Substitutions in a nanobody against a MoaD/ThiS family protein

The target is a MoaD/ThiS family protein: MPIHVKLFGDLRKKVDETISGTASLRLNVDDPEIERISDFLKKFNIGENEVYHIFVNTRYAGLTKKVKDGDKVSLFPANMSVLYKWYFKREENE

The starting nanobody, numbered sequentially rather than by an antibody scheme: EVQLVESGGGLVQAGGSLRLSCVASGITIKGKRMAWYRQPPGNERDWVATIIERITAYADSVKGRFTVSRDNAKNTLYLQMNSLEPEDTATYYCWDYKNKIWGQGTLVTVSS

In silico complex, binder last:
């Protein structure tokens, strides 16, 4: 059972540069080498400065947050609205 | 020389299934970032799916119906297409992100 990652905004272009529109992009991540958020970022060559908001199962999280099969991860870029921020609990680096 | 050769297209009724193949030569596709695109008649190429090792992503229009996979022993990328709709009618291309190479395409026609 994979990890489900949603990419928002221009982060989607790390998967395919032709992606356009406003909808989020969902990835199915079935890779045992990805144990933490930072591992996912490295695999896709996403800089830490390109991701400003990380959510794991609707809770705010940090780069070192461990992930497991079935987790739902959302990654937001620096240039998106912060309206999700007030909705979710903040959960940084456990 | 790097080549990608798609096959498996054809005429199918709506609701049917097809499996497309993309055989690579001149490169080893194991672990590499690959994609399927499609070009509907008279339209631009649209992204369909991307695979990187065991990570997959799909366009919303095909999610839940299409599955991208690869067979490393056969150096072949697959696109399993289920619950086909007339809107899926297009020429399908595989794409190698690193070498920026298209295949020749394989035509899929879905009749209502």
């Amino acid at each position: 059972m994979p990890i489900h990652v949603k990419l928002f905004g221009d982060l989607r272009k790390k998967v395919d540069e032709t992606i356009s529109g406003t909808a989020s992009l969902r990835l199915n991540v079935d890779d045992p080498e990805i144990e933490r958020i930072s591992d996912f970022l490295k695999k896709f060559n996403i800089g830490e400065n390109e991701v400003y908001h990380i959510f794991v199962n609707t809770r705010y999280a940090g780069l070192t947050k461990k992930v497991k099969d079935g987790d739902k991860v959302s990654l937001f870029p620096a240039n998106m609205s912060v309206l999700y921020k007030w909705y979710f609990k903040r959960e940084e680096n456990e | 020389e790097v080549q990608l050769v798609e096959s498996g297209g054809g005429l199918v009724q709506a609701g049917g299934s097809l499996r497309l193949s993309c055989v690579a030569s001149g490169i080893t596709i194991k672990g590499k970032r690959m994609a399927w695109y499609r070009q509907p008649p008279g339209n631009e190429r649209d992204w369909v799916a991307t695979i990187i090792e065991r990570i997959t992503a799909y366009a919303d229009s095909v999610k839940g119906r299409f599955t991208v996979s690869r067979d490393n022993a056969k150096n072949t990328l697959y696109l399993q297409m289920n619950s086909l709709e007339p809107e899926d009618t297009a020429t399908y291309y595989c794409w190698d992100y690193k070498n920026k190479i298209w295949g020749q395409g394989t035509l899929v026609t879905v009749s209502s």

All structures and binding effects described here are computed, not measured.

In CDR2, binder E53 forms a salt bridge with target K43 but lies near the target's acidic D31 and E33. Does E53D hurt or help predicted binding? It helps, and is carried forward. D53 keeps the bridge and is no longer close to E33, so the shorter side chain may ease repulsion.

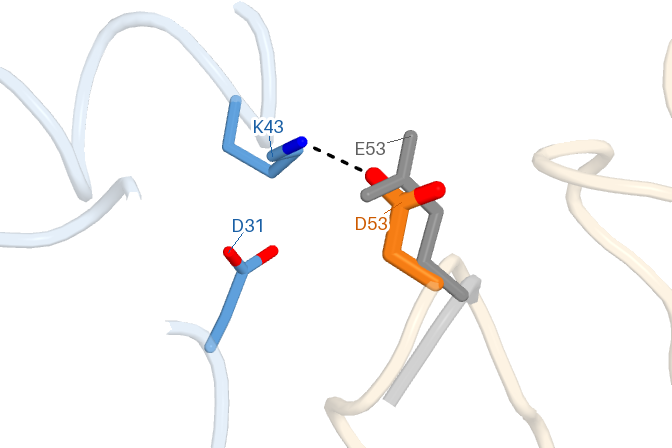
E53D beside target D31 and K43, with the old side chain gray, the new one orange and target residues blue. In every panel, a dashed line is a polar contact in that particular model; only those that persist from model to model count as bonds in the text.

In CDR1, binder R33 hydrogen-bonds to the backbone of target K14 and V15 and rests against V15. Is R33Y expected to enhance or reduce affinity? It is expected to reduce it greatly, so R33 stays. No reliable binding pose emerges, perhaps because a rigid ring cannot reproduce arginine's backbone bonds.

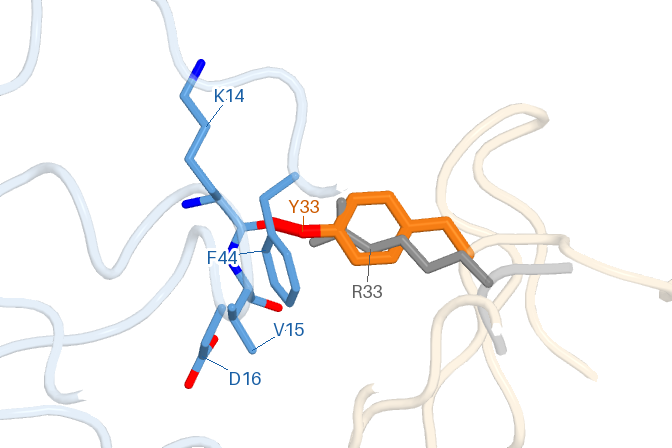
R33Y with target K14, V15, D16 and F44.

In CDR3, binder Y97 lies against target D16 and hydrogen-bonds to it. Is Y97F harmful or helpful to the modelled complex? It is very harmful, and is dropped. The binder can no longer be placed with confidence. Phenylalanine lacks only the hydroxyl, which suggests that the bond to D16 matters.

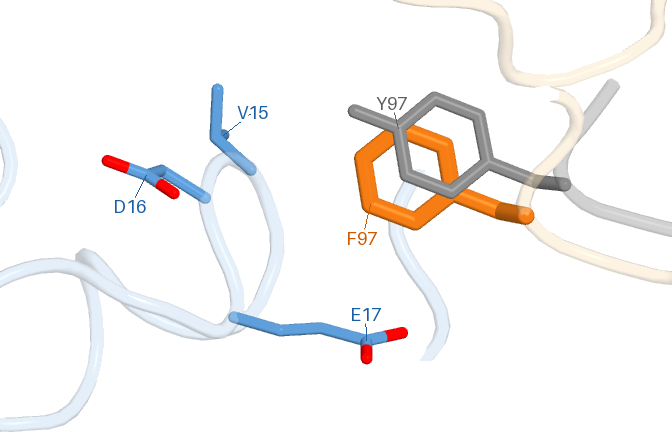
Y97F with target V15, D16 and E17.

Binder R33 still holds the target backbone at K14 and V15. In what direction, if any, does R33F move predicted binding? Sharply downward, so arginine remains. As with tyrosine, the pose is uncertain, and the likely trouble is an uncharged ring replacing a flexible, positive hydrogen-bond donor.

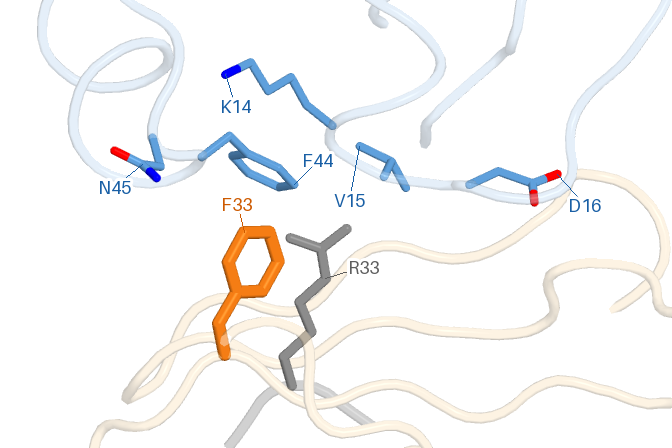
R33F with target K14, V15, D16, F44 and N45.

Binder A57, in CDR2, touches target L25. Is A57I bad news for binding? Yes, predicted binding suffers badly, and alanine stays. Isoleucine reaches target L27 and F44, but the pose shifts, breaking the bonds from binder R33 to target V15 and binder Y37 to target D16. The site seems too tight for it.

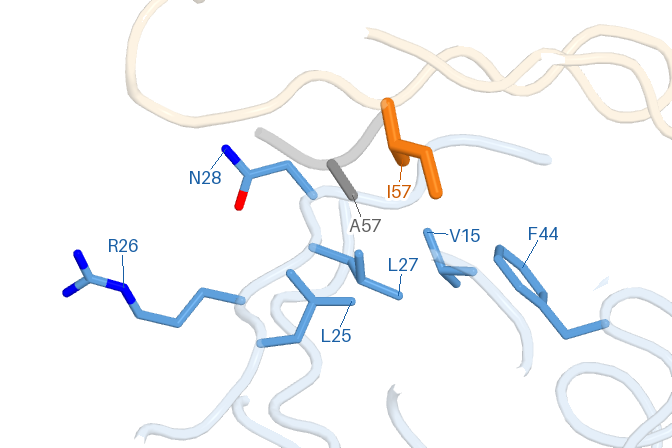
A57I with target V15, L25, R26, L27, N28 and F44.

Binder T50, also in CDR2, sits against target V15. Does T50V hurt or help predicted binding? It hurts, and is set aside. Valine touches V15 too, so the contacts do not explain the result, though threonine's hydroxyl may have a supporting role.

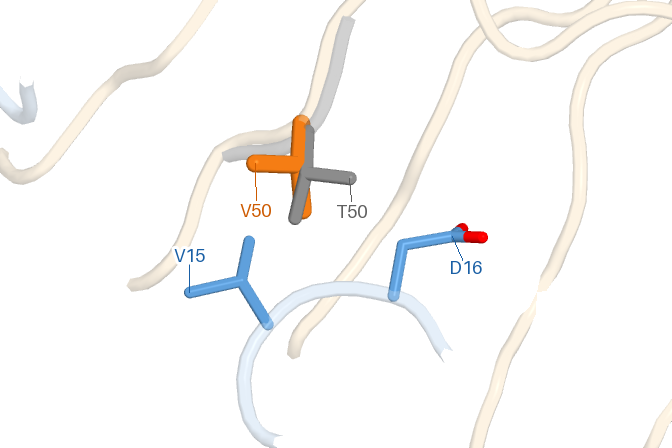
T50V with target V15 and D16.

Binder R54, in CDR2, meets target D30 through hydrogen bonds and a salt bridge, and leans on D30 and D31. Is R54L expected to enhance or reduce affinity? Neither, so the best design so far keeps R54. Leucine loses the bridge but preserves the packing and the backbone-to-backbone bond, suggesting that the charge is dispensable.

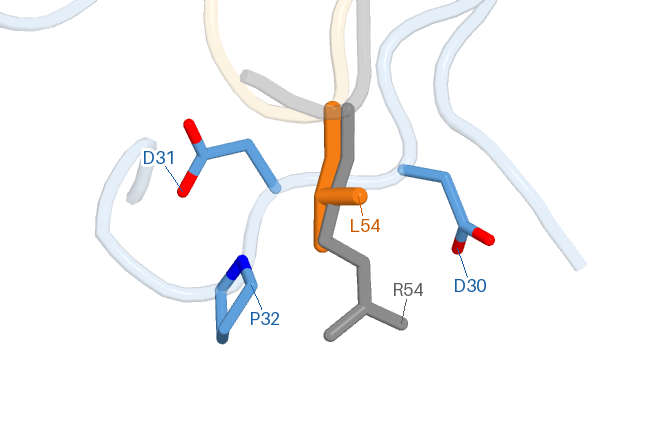
R54L with target D30, D31 and P32.

Is Y97R, which replaces the binder tyrosine bonded to target D16, harmful or helpful to the modelled complex? Harmful, so Y97 stays. Arginine forms a salt bridge with target E17 instead, while binder R33 and A57 lose their packing against target V15 and L25. The new bridge apparently cannot make up for leaving D16.

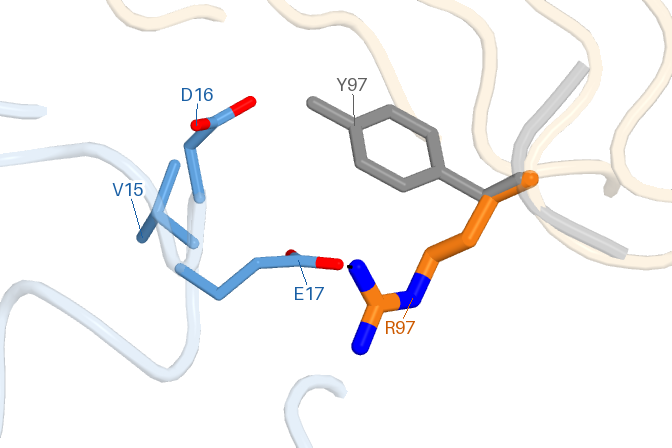
Y97R with target V15, D16 and E17.

In what direction, if any, does Y97K move predicted binding, given the binder tyrosine's contact with target D16? Downward, and it is not kept. Lysine finds no lasting partner on the target, so a positive charge near this acidic loop seems a poor replacement for a well-placed hydroxyl.

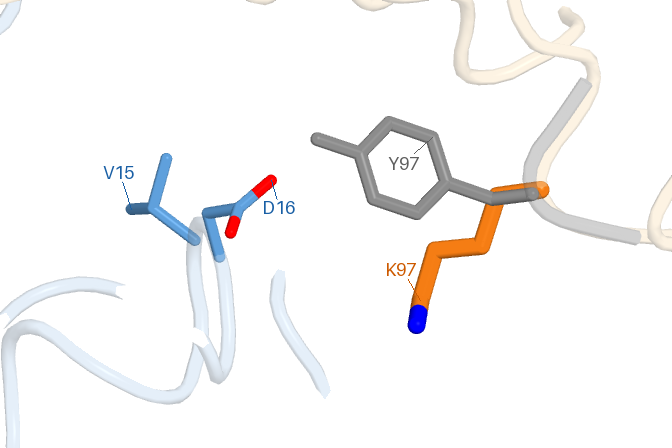
Y97K with target V15 and D16.

Binder R33 donates hydrogen bonds to the backbone of target K14 and V15. Is R33K bad news for binding? No, predicted binding rises, and R33K joins E53D in the best design so far. Lysine keeps those bonds, and binder Y97 gains one to the backbone of target V15. A slimmer positive group may fit better here.

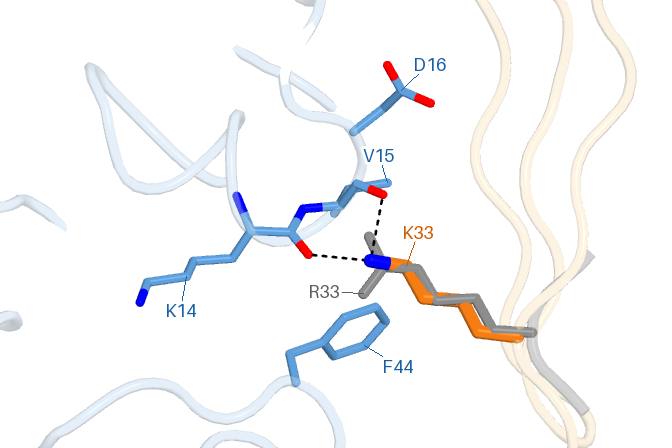
R33K with target K14, V15, D16 and F44.

Binder Y58, in CDR2, only grazes target L25, R26 and N28. Does Y58S hurt or help predicted binding? Neither, and it is not adopted. Serine just brushes L25. Binder Y37 loses its packing against target T18, and binder Y97 its bond to target V15, at no evident cost. Position 58 appears peripheral.

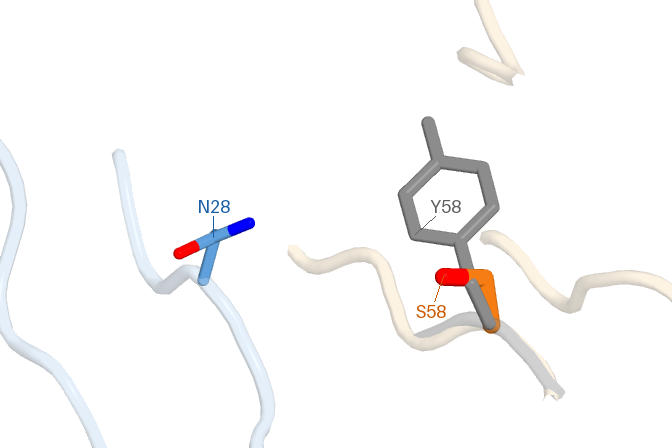
Y58S with target N28.

Binder I52, in CDR2, rests on the target's helical K43 and F44. Is I52T expected to enhance or reduce affinity? It is expected to reduce it, and is discarded. Threonine reaches only F44, probably because it offers too little nonpolar surface to cover both residues.

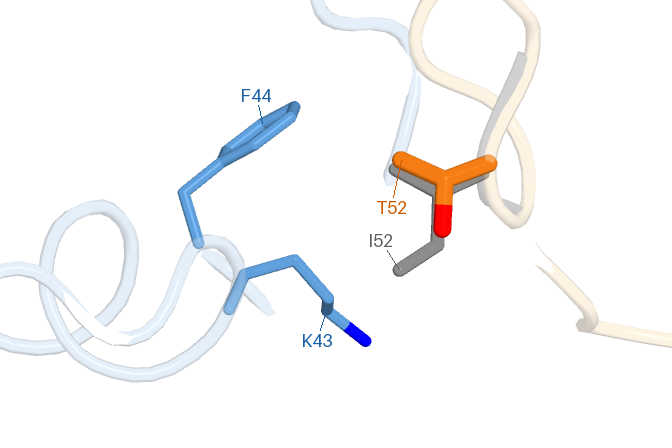
I52T with target K43 and F44.

Binder Y97 now hydrogen-bonds to both target D16 and the V15 backbone. Is Y97L harmful or helpful to the modelled complex? Very harmful, so tyrosine remains. Leucine hardly reaches V15, and binder K33, Y37 and A57 lose packing too. Like phenylalanine, it has no side-chain hydrogen-bond donor, which may be why both cost more than arginine or lysine.

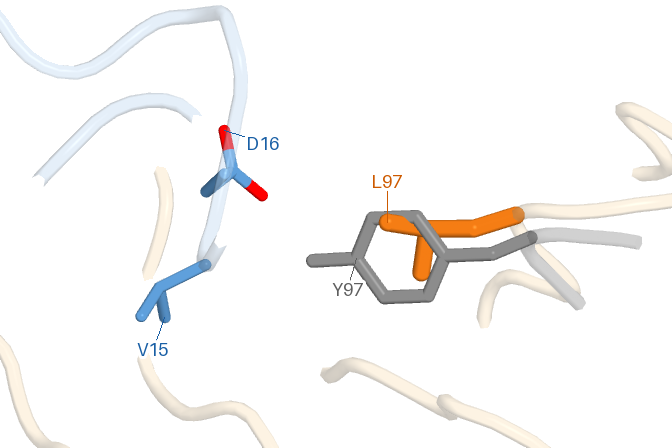
Y97L with target V15 and D16.

Binder R54 pairs backbones with target D30, forms a salt bridge with it and lies along D30 and D31. In what direction, if any, does R54T move predicted binding? Steeply downward, so R54 stays. Threonine retains only a hydrogen bond to the D30 backbone. Since uncharged leucine is tolerated, the lost packing and backbone pairing are the likelier causes.

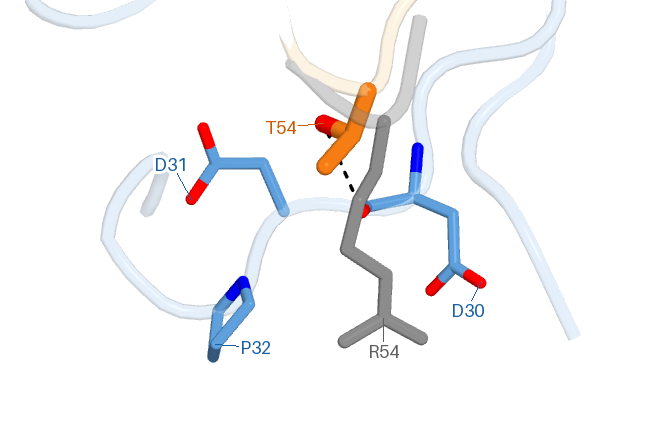
R54T with target D30, D31 and P32.

Binder D53 pairs with target K43 while sitting near target D31 and, since R33K, near E33 again. Is D53K bad news for binding? Yes, predicted binding falls a long way, and aspartate is retained. Lysine gains a salt bridge with E33 but faces the like charge of K43, and binder I52 and R54 lose some packing. Complementing K43 seems to matter more.

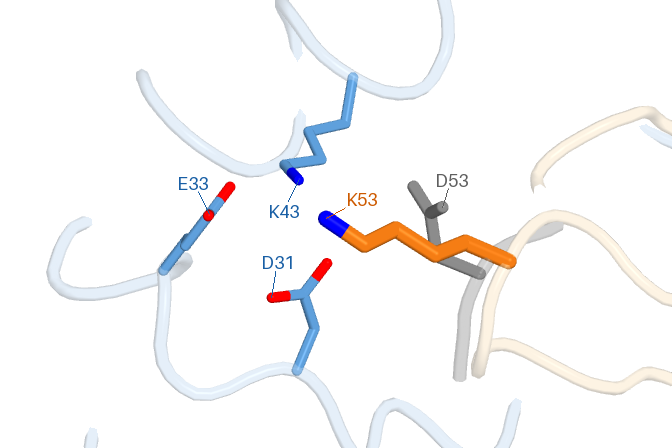
D53K with target D31, E33 and K43.

The methyl group of binder A57 sits against target L25. Does A57V hurt or help predicted binding? It hurts greatly, and is dropped. Valine touches target V15, L25 and L27, but binder R54 loses its backbone pairing, packing and salt bridge with target D30. As with isoleucine, extra bulk appears to pry other contacts apart.

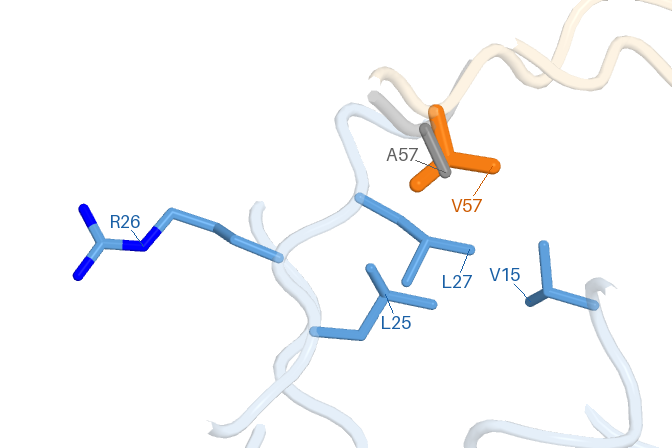
A57V with target V15, L25, R26 and L27.

Binder I55, in CDR2, nestles among target L27, V29, I34, K43 and F44. Is I55R expected to enhance or reduce affinity? A large reduction is expected, so isoleucine stays. This trial yields no trustworthy pose, plausibly because a long, charged side chain is ill suited to a mostly hydrophobic pocket.

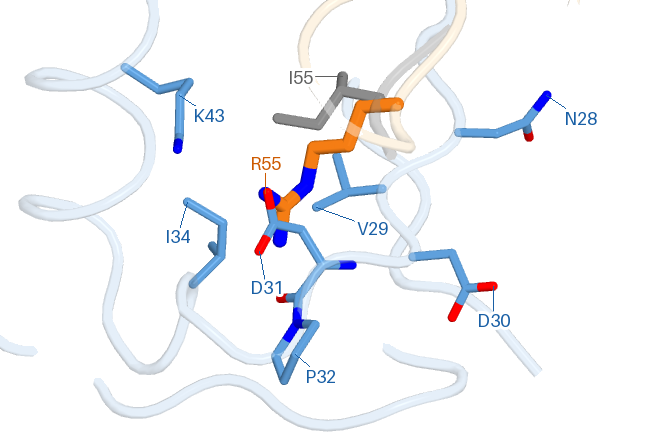
I55R laid onto the earlier design's pose, with target N28, V29, D30, D31, P32, I34 and K43.

Binder T56, in CDR2, makes a backbone-to-backbone hydrogen bond with target N28. Is T56L harmful or helpful to the modelled complex? Very harmful, and it is not kept. The bond survives, though binder I52, A57 and Y97 lose contacts. The local contacts do not explain so large a drop, but threonine's preference for an extended backbone may contribute.

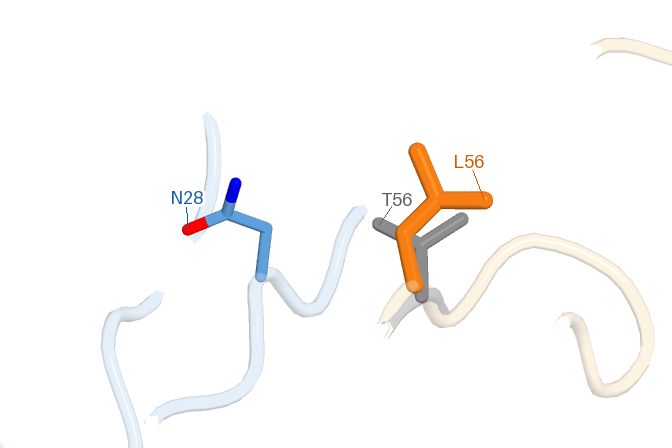
T56L with target N28.

Binder I52 lies against target K43 and F44. In what direction, if any, does I52L move predicted binding? Upward, and the substitution is kept. Leucine touches the same residues, while binder K33 loses its packing against target V15. The contacts do not account for the gain, though leucine's shape may suit the helix better.

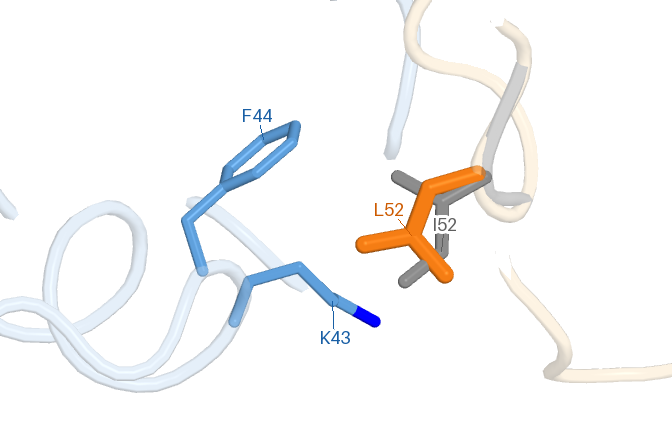
I52L with target K43 and F44.

The best design overall carries R33K, I52L and E53D. It is predicted to bind far better than the starting nanobody, and its interface is modelled with confidence.

Its sequence is: EVQLVESGGGLVQAGGSLRLSCVASGITIKGKKMAWYRQPPGNERDWVATILDRITAYADSVKGRFTVSRDNAKNTLYLQMNSLEPEDTATYYCWDYKNKIWGQGTLVTVSS

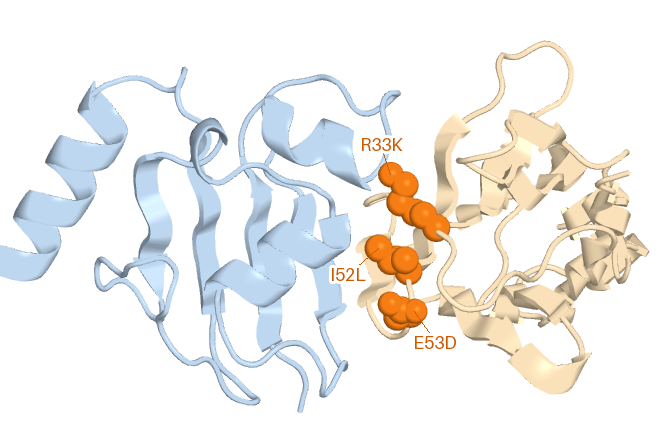
The whole final complex, with the target pale blue, the binder pale orange and the side chains of K33, L52 and D53 as orange spheres.

What, then, does this target want from a binder? The predictions favor a CDR2 that runs along the target's strand and the loop after it, with binder positions 56 and 54 pairing backbones with target N28 and D30. Threonine suits 56 far better than leucine, whereas 54 accepts arginine or leucine and does poorly with threonine. Nearby, they favor a hydrophobic isoleucine at binder 55 against target L27, V29 and F44, leucine at binder 52 against target K43 and F44, and a short acidic side chain at binder 53 to pair with K43. Binder 57 does best as a small alanine, and 50 prefers threonine to valine.

Around target K14 to I19, the predictions favor hydrogen-bond donors. A flexible, positive residue at binder 33, preferably lysine, meets the target backbone, and tyrosine at binder 97 meets target D16. The binder's framework takes part too, with Y37 bonding to target D16 and T18 and W47 covering target D16, I19 and L25, although no trial tests either.

The predictions argue against aromatic rings at binder 33, a small polar residue at 52, positive charge at 53 or 55, added bulk at 57 and removal of the hydroxyl at 97. In these models, a new salt bridge or hydrophobic contact does not pay when it displaces the hydrogen bonds and packing already in place.